# Designing a minibinder against NusB

The target is transcription antitermination protein NusB from Gammaproteobacteria.

Target sequence: MLLQALYQWEMARAPVNEILAEFLVYYQGKIDRDFFKEVFPQVVANVPGLDAMMAPWLDREMSALDPIELSLLRLGLYELEHRIDVPYKVVINEAVELAKVFGATDSHKYINGVLDRASKTLRVLEQRGSGRV

Starting binder: DVDRYREYRIARLGPYSQDDPEFRETRELFHFLSKQYRELRRKEGRGRLSEEDREEMRILRRLSIELLRRLFDIIRRAARR

Predicted starting complex, target first:
């Protein structure tokens, strides 16, 4: 759900509240609306900071990224920074799996590289706690 | 709560969704439109985007949004069966 919403937000060039309202109507009775109403706008509010954080790690201009790649990076970075209740390996693995399905041929490798690098900064304590294997 | 959060990510892709002919056809079209959109984005970065190209970009964005919604609807439908 969050990947789809972030992609539509990026591509539609529309206010977050318009995307939110559309999703709540379209998926009425199929989603936890209170949870989605809380989380999706929070992710979008963090996007300027997330974009600034990732920019030095990219090998190309942000505007040249596939929109699926951009949305996965934003979501992954949000989770690494703000969802410490989700293990960093889970964040990365799930983003990679989504990239294999929706991204270009090598998008998953690119996503893995960027998010792995980010995790060394954003999840220092978890990496030390997980050991050196 | 981690379980609620993970549900909204839709992390599980069932094997039947990827074997569905509708899913495969829709995904191929989604990837094709994504490639066309990226080519126009590169042209935009070089400052060579015509008004016709801008209209094509608007159409591609709208179609790509609809195709991605359709892909996720197929995934959710398959997860219930």
């Amino acid at each position: 759900m969050l990947l789809q919403a972030l992609y539509q937000w990026e591509m539609a060039r529309a206010p977050v509240n318009e995307i939110l309202a559309e999703f709540l109507v379209y998926y009425q009775g199929k989603i936890d609306r209170d949870f989605f109403k809380e989380v999706f706008p929070q992710v979008v509010a963090n996007v300027p900071g997330l974009d600034a954080m990732m920019a030095p790690w990219l090998d190309r201009e942000m505007s040249a990224l596939d929109p699926i790649e951009l949305s996965l990076l934003r979501l992954g970075l949000y989770e690494l920074e703000h969802r410490i209740d989700v293990p960093y390996k889970v964040v990365i693995n799930e983003a990679v799996e989504l990239a294999k399905v929706f991204g270009a041929t090598d998008s998953h490798k690119y996503i893995n590289g960027v998010l792995d690098r980010a995790s060394k900064t954003l999840r220092v304590l978890e990496q030390r706690g997980s050991g050196r294997v | 709560d981690v379980d609620r959060y993970r549900e909204y990510r839709i992390a599980r892709l069932g094997p039947y969704s990827q074997d569905d002919p509708e899913f495969r056809e829709t995904r191929e079209l989604f990837h094709f439109l994504s490639k066309q959109y990226r080519e126009l984005r590169r042209k935009e970065g070089r400052g060579r985007l015509s008004e016709e190209d801008r209209e094509e970009m608007r159409i591609l964005r709208r179609l790509s949004i609809e195709l991605l919604r359709r892909l996720f609807d197929i995934i959710r439908r398959a997860a219930r069966r």

All structures and effects on binding here are computed predictions, presumably reasonable guesses but never measured.

## 1. R27→V and I65→F

What happens when binder R27, hydrogen-bonded to the backbone of target V101, becomes valine, while I65, against target Q8, M11 and A12, becomes phenylalanine?

Predicted affinity falls, so the starting design remains the incumbent. F65 adds target Y7 to its neighbors, but V27 only grazes V101. The lost hydrogen bond may outweigh the added packing.

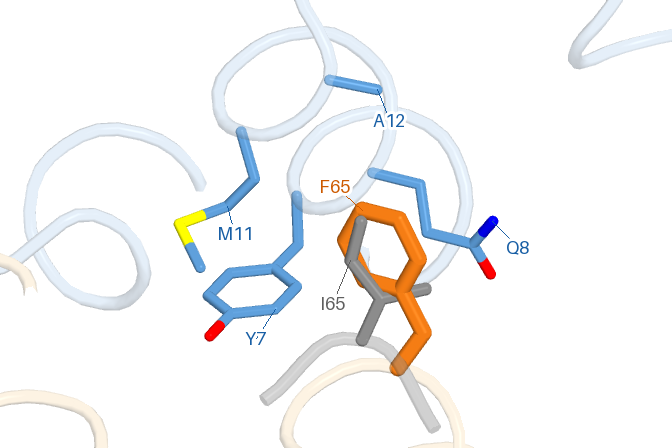
I65→F beside target Y7, Q8, M11 and A12, with the old side chain gray, the new one orange and target residues blue. In every panel, a dashed line is a polar contact in that particular model; only those that persist from model to model count as bonds in the text.

## 2. I10→L and H31→T

Binder I10 brushes target L98, and H31 hydrogen-bonds to the target backbone at F102 and G103. How do leucine and threonine compare?

Predicted affinity holds about level, and the incumbent stays. L10 has no lasting contact and T31 merely brushes G103, suggesting that the histidine's bonds are dispensable.

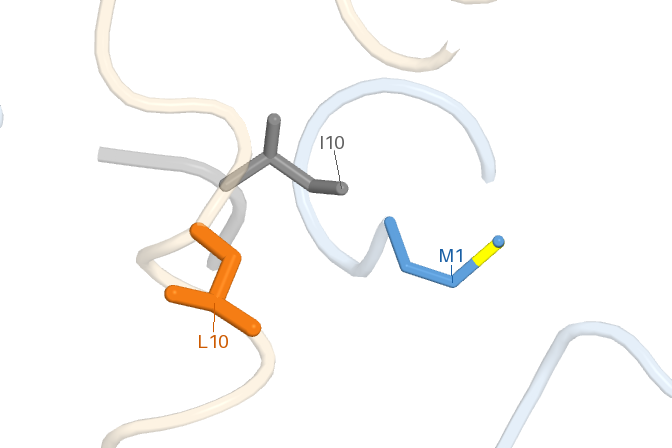
I10→L, shown with target M1.

## 3. Y5→W and R76→M

Binder Y5 lies against target L2, F35, E79, R83 and V86, hydrogen-bonding to E79, while R76 bonds to target Q4 and Y27. What do tryptophan and methionine bring?

The variant roughly ties by the score and is set aside. W5 packs against target E79, R83 and V86, and M76 against M1, Y27 and K30. Nonpolar contact may offset the missing hydrogen bonds.

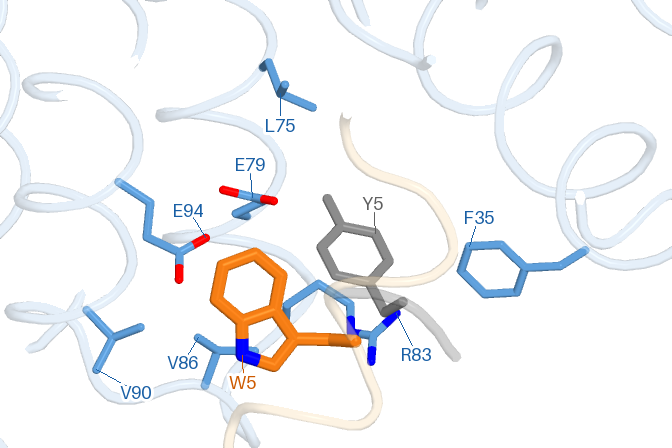
Y5→W among target F35, E79, R83 and V86.

## 4. S64→F and R69→L

Suppose binder S64, against target Y7, and R69, against target Y26, both turn hydrophobic. What follows?

The pair is predicted to destabilize the complex severely. No reliable pose emerges, so contacts cannot explain why, though a ring may simply not fit where serine sat.

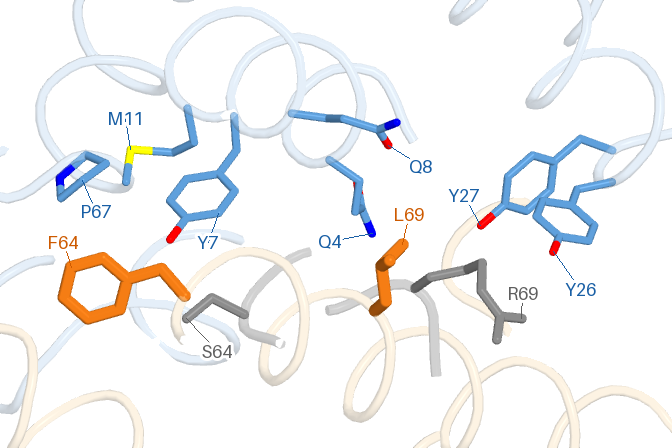
S64→F and R69→L, shown with target Y7, M11 and Y26.

## 5. R61→H and L68→F

Binder R61 touches target M11 and hydrogen-bonds to its backbone, while L68 sits among target Y7, I68 and F102. How do rings fare here?

Predicted affinity falls sharply. H61 touches M11 without the bond, and F68 also reaches target L3 and Q4. Farther off, binder Y8 loses its bonds to target L2 and D32, so the extra bulk may disturb the binder's seating.

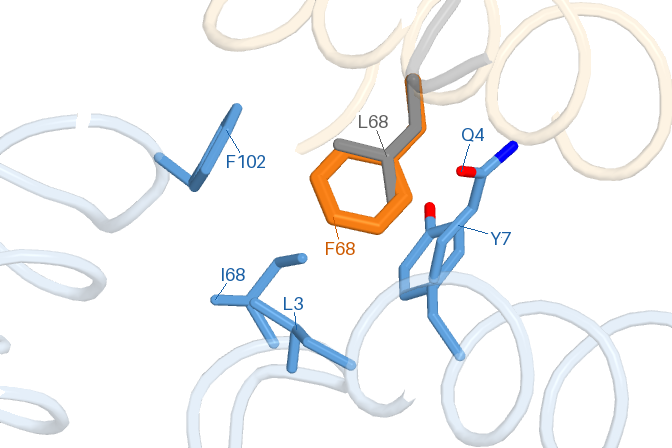
L68→F among target L3, Q4, Y7, I68 and F102.

## 6. P15→L and G45→R

Neither P15 nor G45 of the binder touches the target steadily. Does swapping them for leucine and arginine matter?

Together they are predicted to strengthen binding, and this variant becomes the incumbent. L15 meets target V101, while R45 rests on target A64 and hydrogen-bonds to the S63 backbone. The pose shifts: binder Y5 leaves target E79, and binder E7 gains bonds to the backbone of target M1 and L2. Longer reach probably helps, but neither swap can take sole credit.

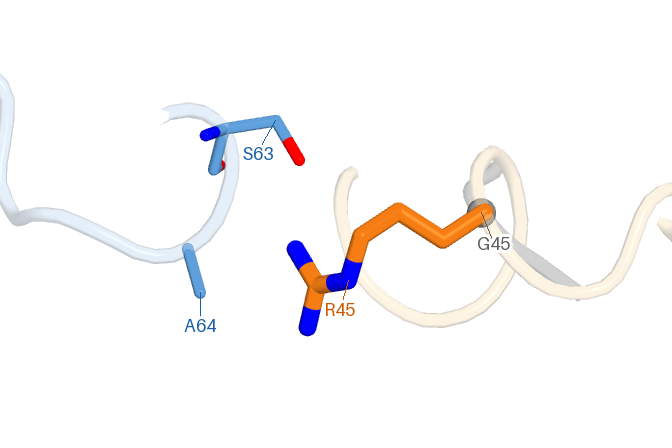
G45→R beside target S63 and A64.

## 7. Y5→A and E7→I

Binder Y5 now lacks a steady partner, whereas E7 hydrogen-bonds to the target backbone from M1 to L3. What if they become alanine and isoleucine?

The variant is inferior by the score. I7 only skims target V90 and N93, and binder A11 leaves target E97 and L98. A likely cause is that isoleucine's side chain cannot accept hydrogen bonds as a carboxylate does.

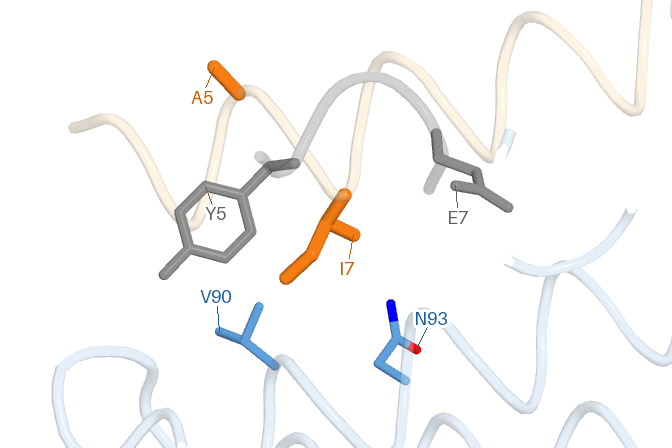
Y5→A and E7→I with target V90 and N93, the old binder laid onto the new pose.

## 8. Y8→R and S34→E

What comes of putting charges at binder Y8, which rests on target E94, and S34, which hardly reaches target D66?

Predicted affinity rises, and both swaps join the incumbent. R8 stays against E94, where a positive charge plausibly suits the acid, although no salt bridge appears. E34 touches target I68 and hydrogen-bonds to its backbone, perhaps repaying the cost of approaching the negative D66.

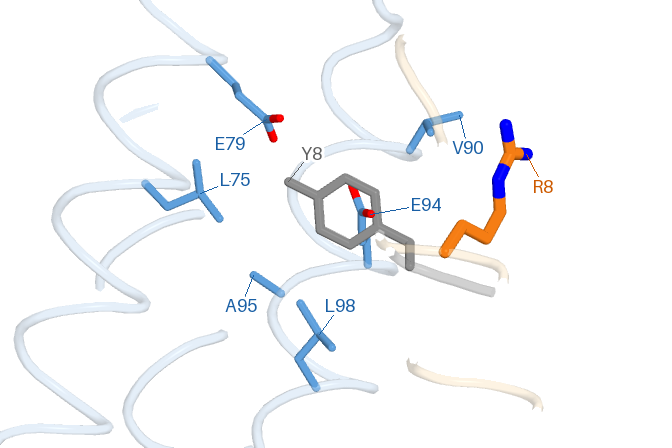
Y8→R with target E79, V90, E94 and L98.

## 9. S64→G and L68→F

Binder S64 touches target Y7, and L68 fits among target Q4, Y7, I68 and F102. What if the first shrinks while the second grows?

This is predicted to weaken binding. G64 nearly loses Y7, F68 adds target L3, and binder R27 and R76 lose bonds to target K100 and Y27, respectively. Again, phenylalanine at 68 accompanies losses elsewhere, hinting at crowding.

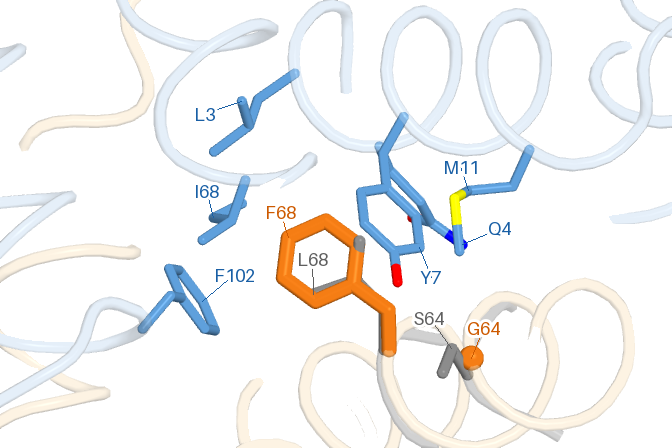
S64→G and L68→F near target L3, Y7, I68 and F102.

## 10. G14→I and R61→K

Binder G14 grazes target V101, and R61 lies on target M11 near the positive R13. Where do isoleucine and lysine take us?

Predicted affinity falls steeply. K61 still touches M11, and I14 meets V101, but binder L15 and A11 lose target V101 and L98, respectively. Isoleucine may displace its neighbors, though lysine could share the blame.

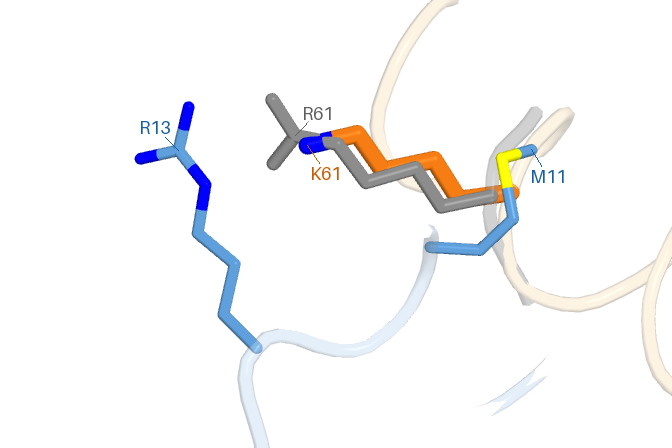
R61→K beside target M11 and R13.

## 11. V2→K and G14→I

And if the same swap of G14, beside target V101, comes with lysine at binder V2, which brushes target D32?

The variant is predicted to destabilize the complex, though less drastically. K2 finds no steady partner. I14 contacts target V101 and F102 while binder L15 again loses V101, suggesting competition for one patch.

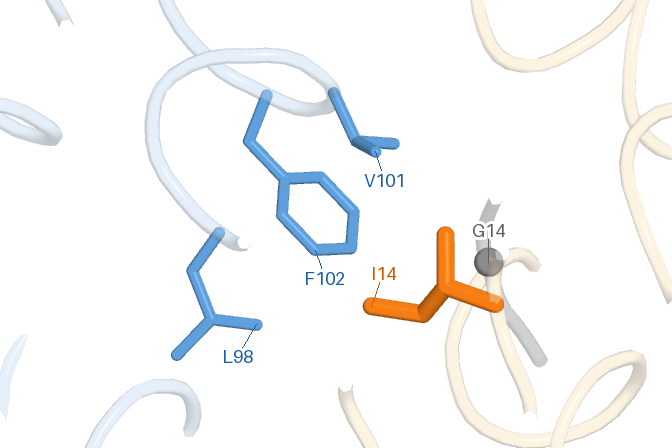
G14→I near target L98, V101 and F102.

## 12. F30→Y and F72→T

Binder F30 lies against target Y7 and I68, and F72 against target Q4 and F102. What do hydroxyl-bearing replacements do?

They are predicted to weaken binding. Y30 keeps only Y7, and T72 only Q4. Each gives up a hydrophobic partner, so either could be responsible.

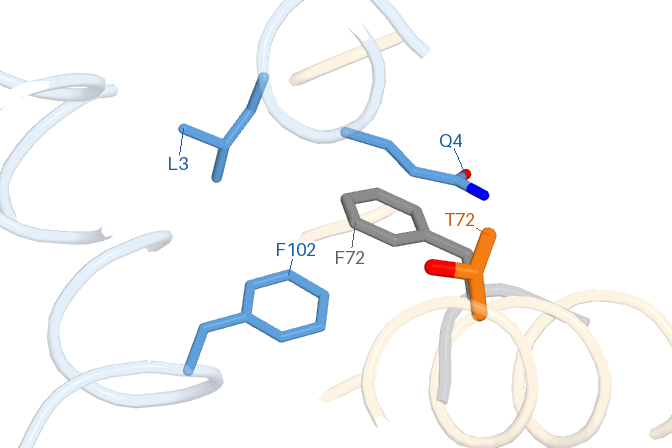
F72→T with target L3, Q4 and F102.

## 13. Q18→E and I65→A

Binder Q18 skims target K100 and V101, while I65 covers target Q8, M11 and A12. How do glutamate and alanine perform?

By the score, this variant is inferior. E18 makes no lasting contact, even with the oppositely charged K100. A65 touches only target Y7, probably being too short to fill isoleucine's place.

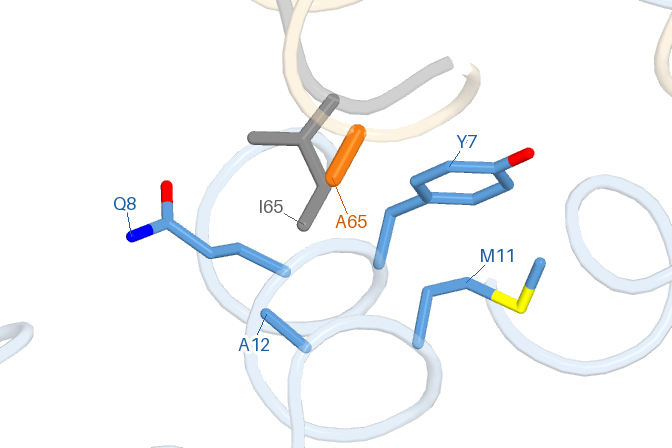
I65→A beside target Y7, Q8, M11 and A12.

## 14. S64→G and R76→F

What if glycine replaces binder S64 beside target Y7, and phenylalanine replaces R76, which hydrogen-bonds to target Y27?

Predicted affinity hardly moves, leaving the incumbent in place. G64 scarcely reaches Y7, and F76 lies against target M1 and Y27, apparently trading a bond for packing. Glycine seems tolerable here, casting more suspicion on L68→F in variant 9.

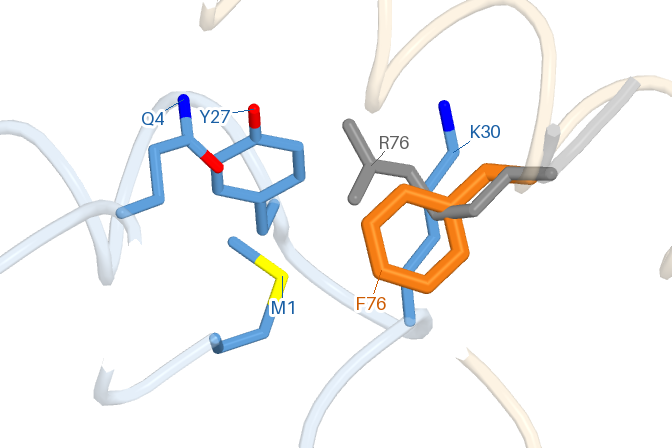
R76→F among target M1, Q4, Y27 and K30.

## 15. V2→K and F72→Y

Binder V2 lightly touches target D32, and F72 rests on target Q4 and F102. Do lysine and tyrosine shift the balance?

Predicted binding is essentially unchanged, and neither swap is kept. K2 has no steady contact, while Y72 retains both partners. Since threonine lost F102, the ring is probably what matters.

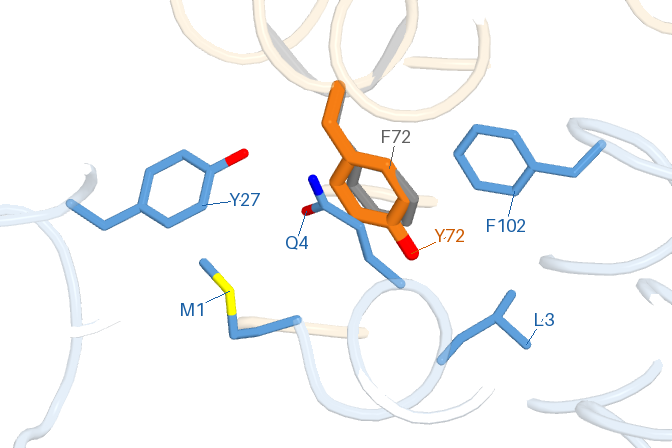
F72→Y with target Q4, Y27 and F102.

## 16. E7→G and R61→K

Binder E7 bonds to the backbone of target M1 and L2, and R61 rests on target M11. What happens with glycine and lysine?

The swaps are predicted to weaken binding greatly. G7 loses those bonds, its backbone bonding to target E94 instead, while K61 keeps M11. Losing the glutamate anchor plausibly hurts. Every variant replacing R61 also fares very badly, but none isolates that swap, and its contacts do not explain why.

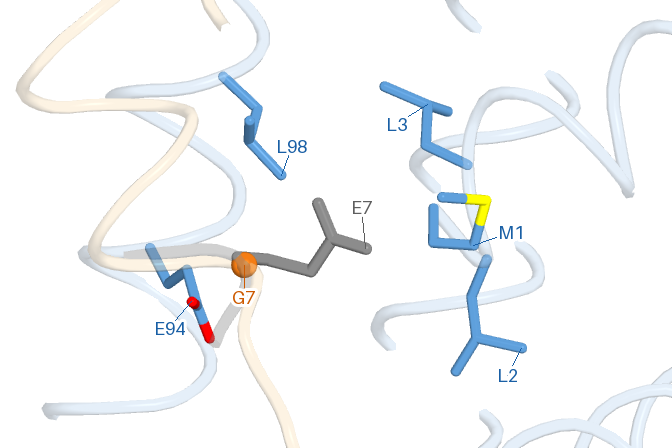
E7→G with target M1, L2, L3 and E94.

## What NusB wants from a binder

The best design by the score is variant 8, carrying Y8→R, P15→L, S34→E and G45→R.

Final binder: DVDRYRERRIARLGLYSQDDPEFRETRELFHFLEKQYRELRRKERRGRLSEEDREEMRILRRLSIELLRRLFDIIRRAARR

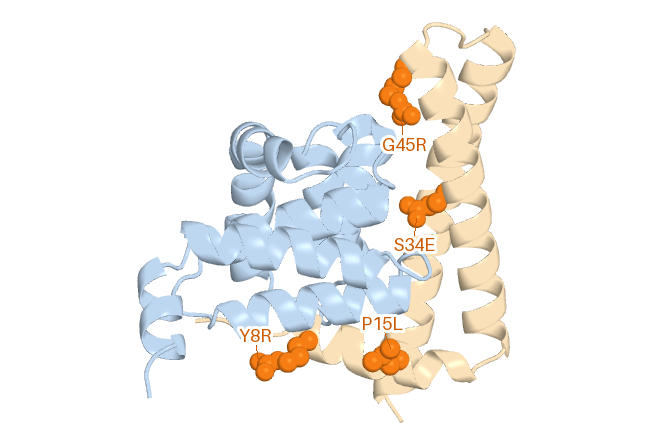
The final complex, with the target pale blue, the binder pale orange and side chains that differ from the start as orange spheres.

The predictions favor a snug hydrophobic center against target Y7, M11, I68 and F102: binder phenylalanine at 30, isoleucine at 65, leucine at 68 and an aromatic ring at 72. Around it, they favor side chains that hydrogen-bond to the target backbone, namely glutamate at binder positions 7 and 34 and arginine at 27 and 45. Binder L15 suits target V101, binder R8 suits target E94, and R61 seems worth keeping. Binder positions 2, 10, 31 and 76 look more forgiving.

The predictions disfavor added bulk at binder positions 14, 64 and 68, small residues at 65 and 72, and loss of the carboxylate at 7. Because the swaps all come in pairs, each of these single-position preferences remains an inference.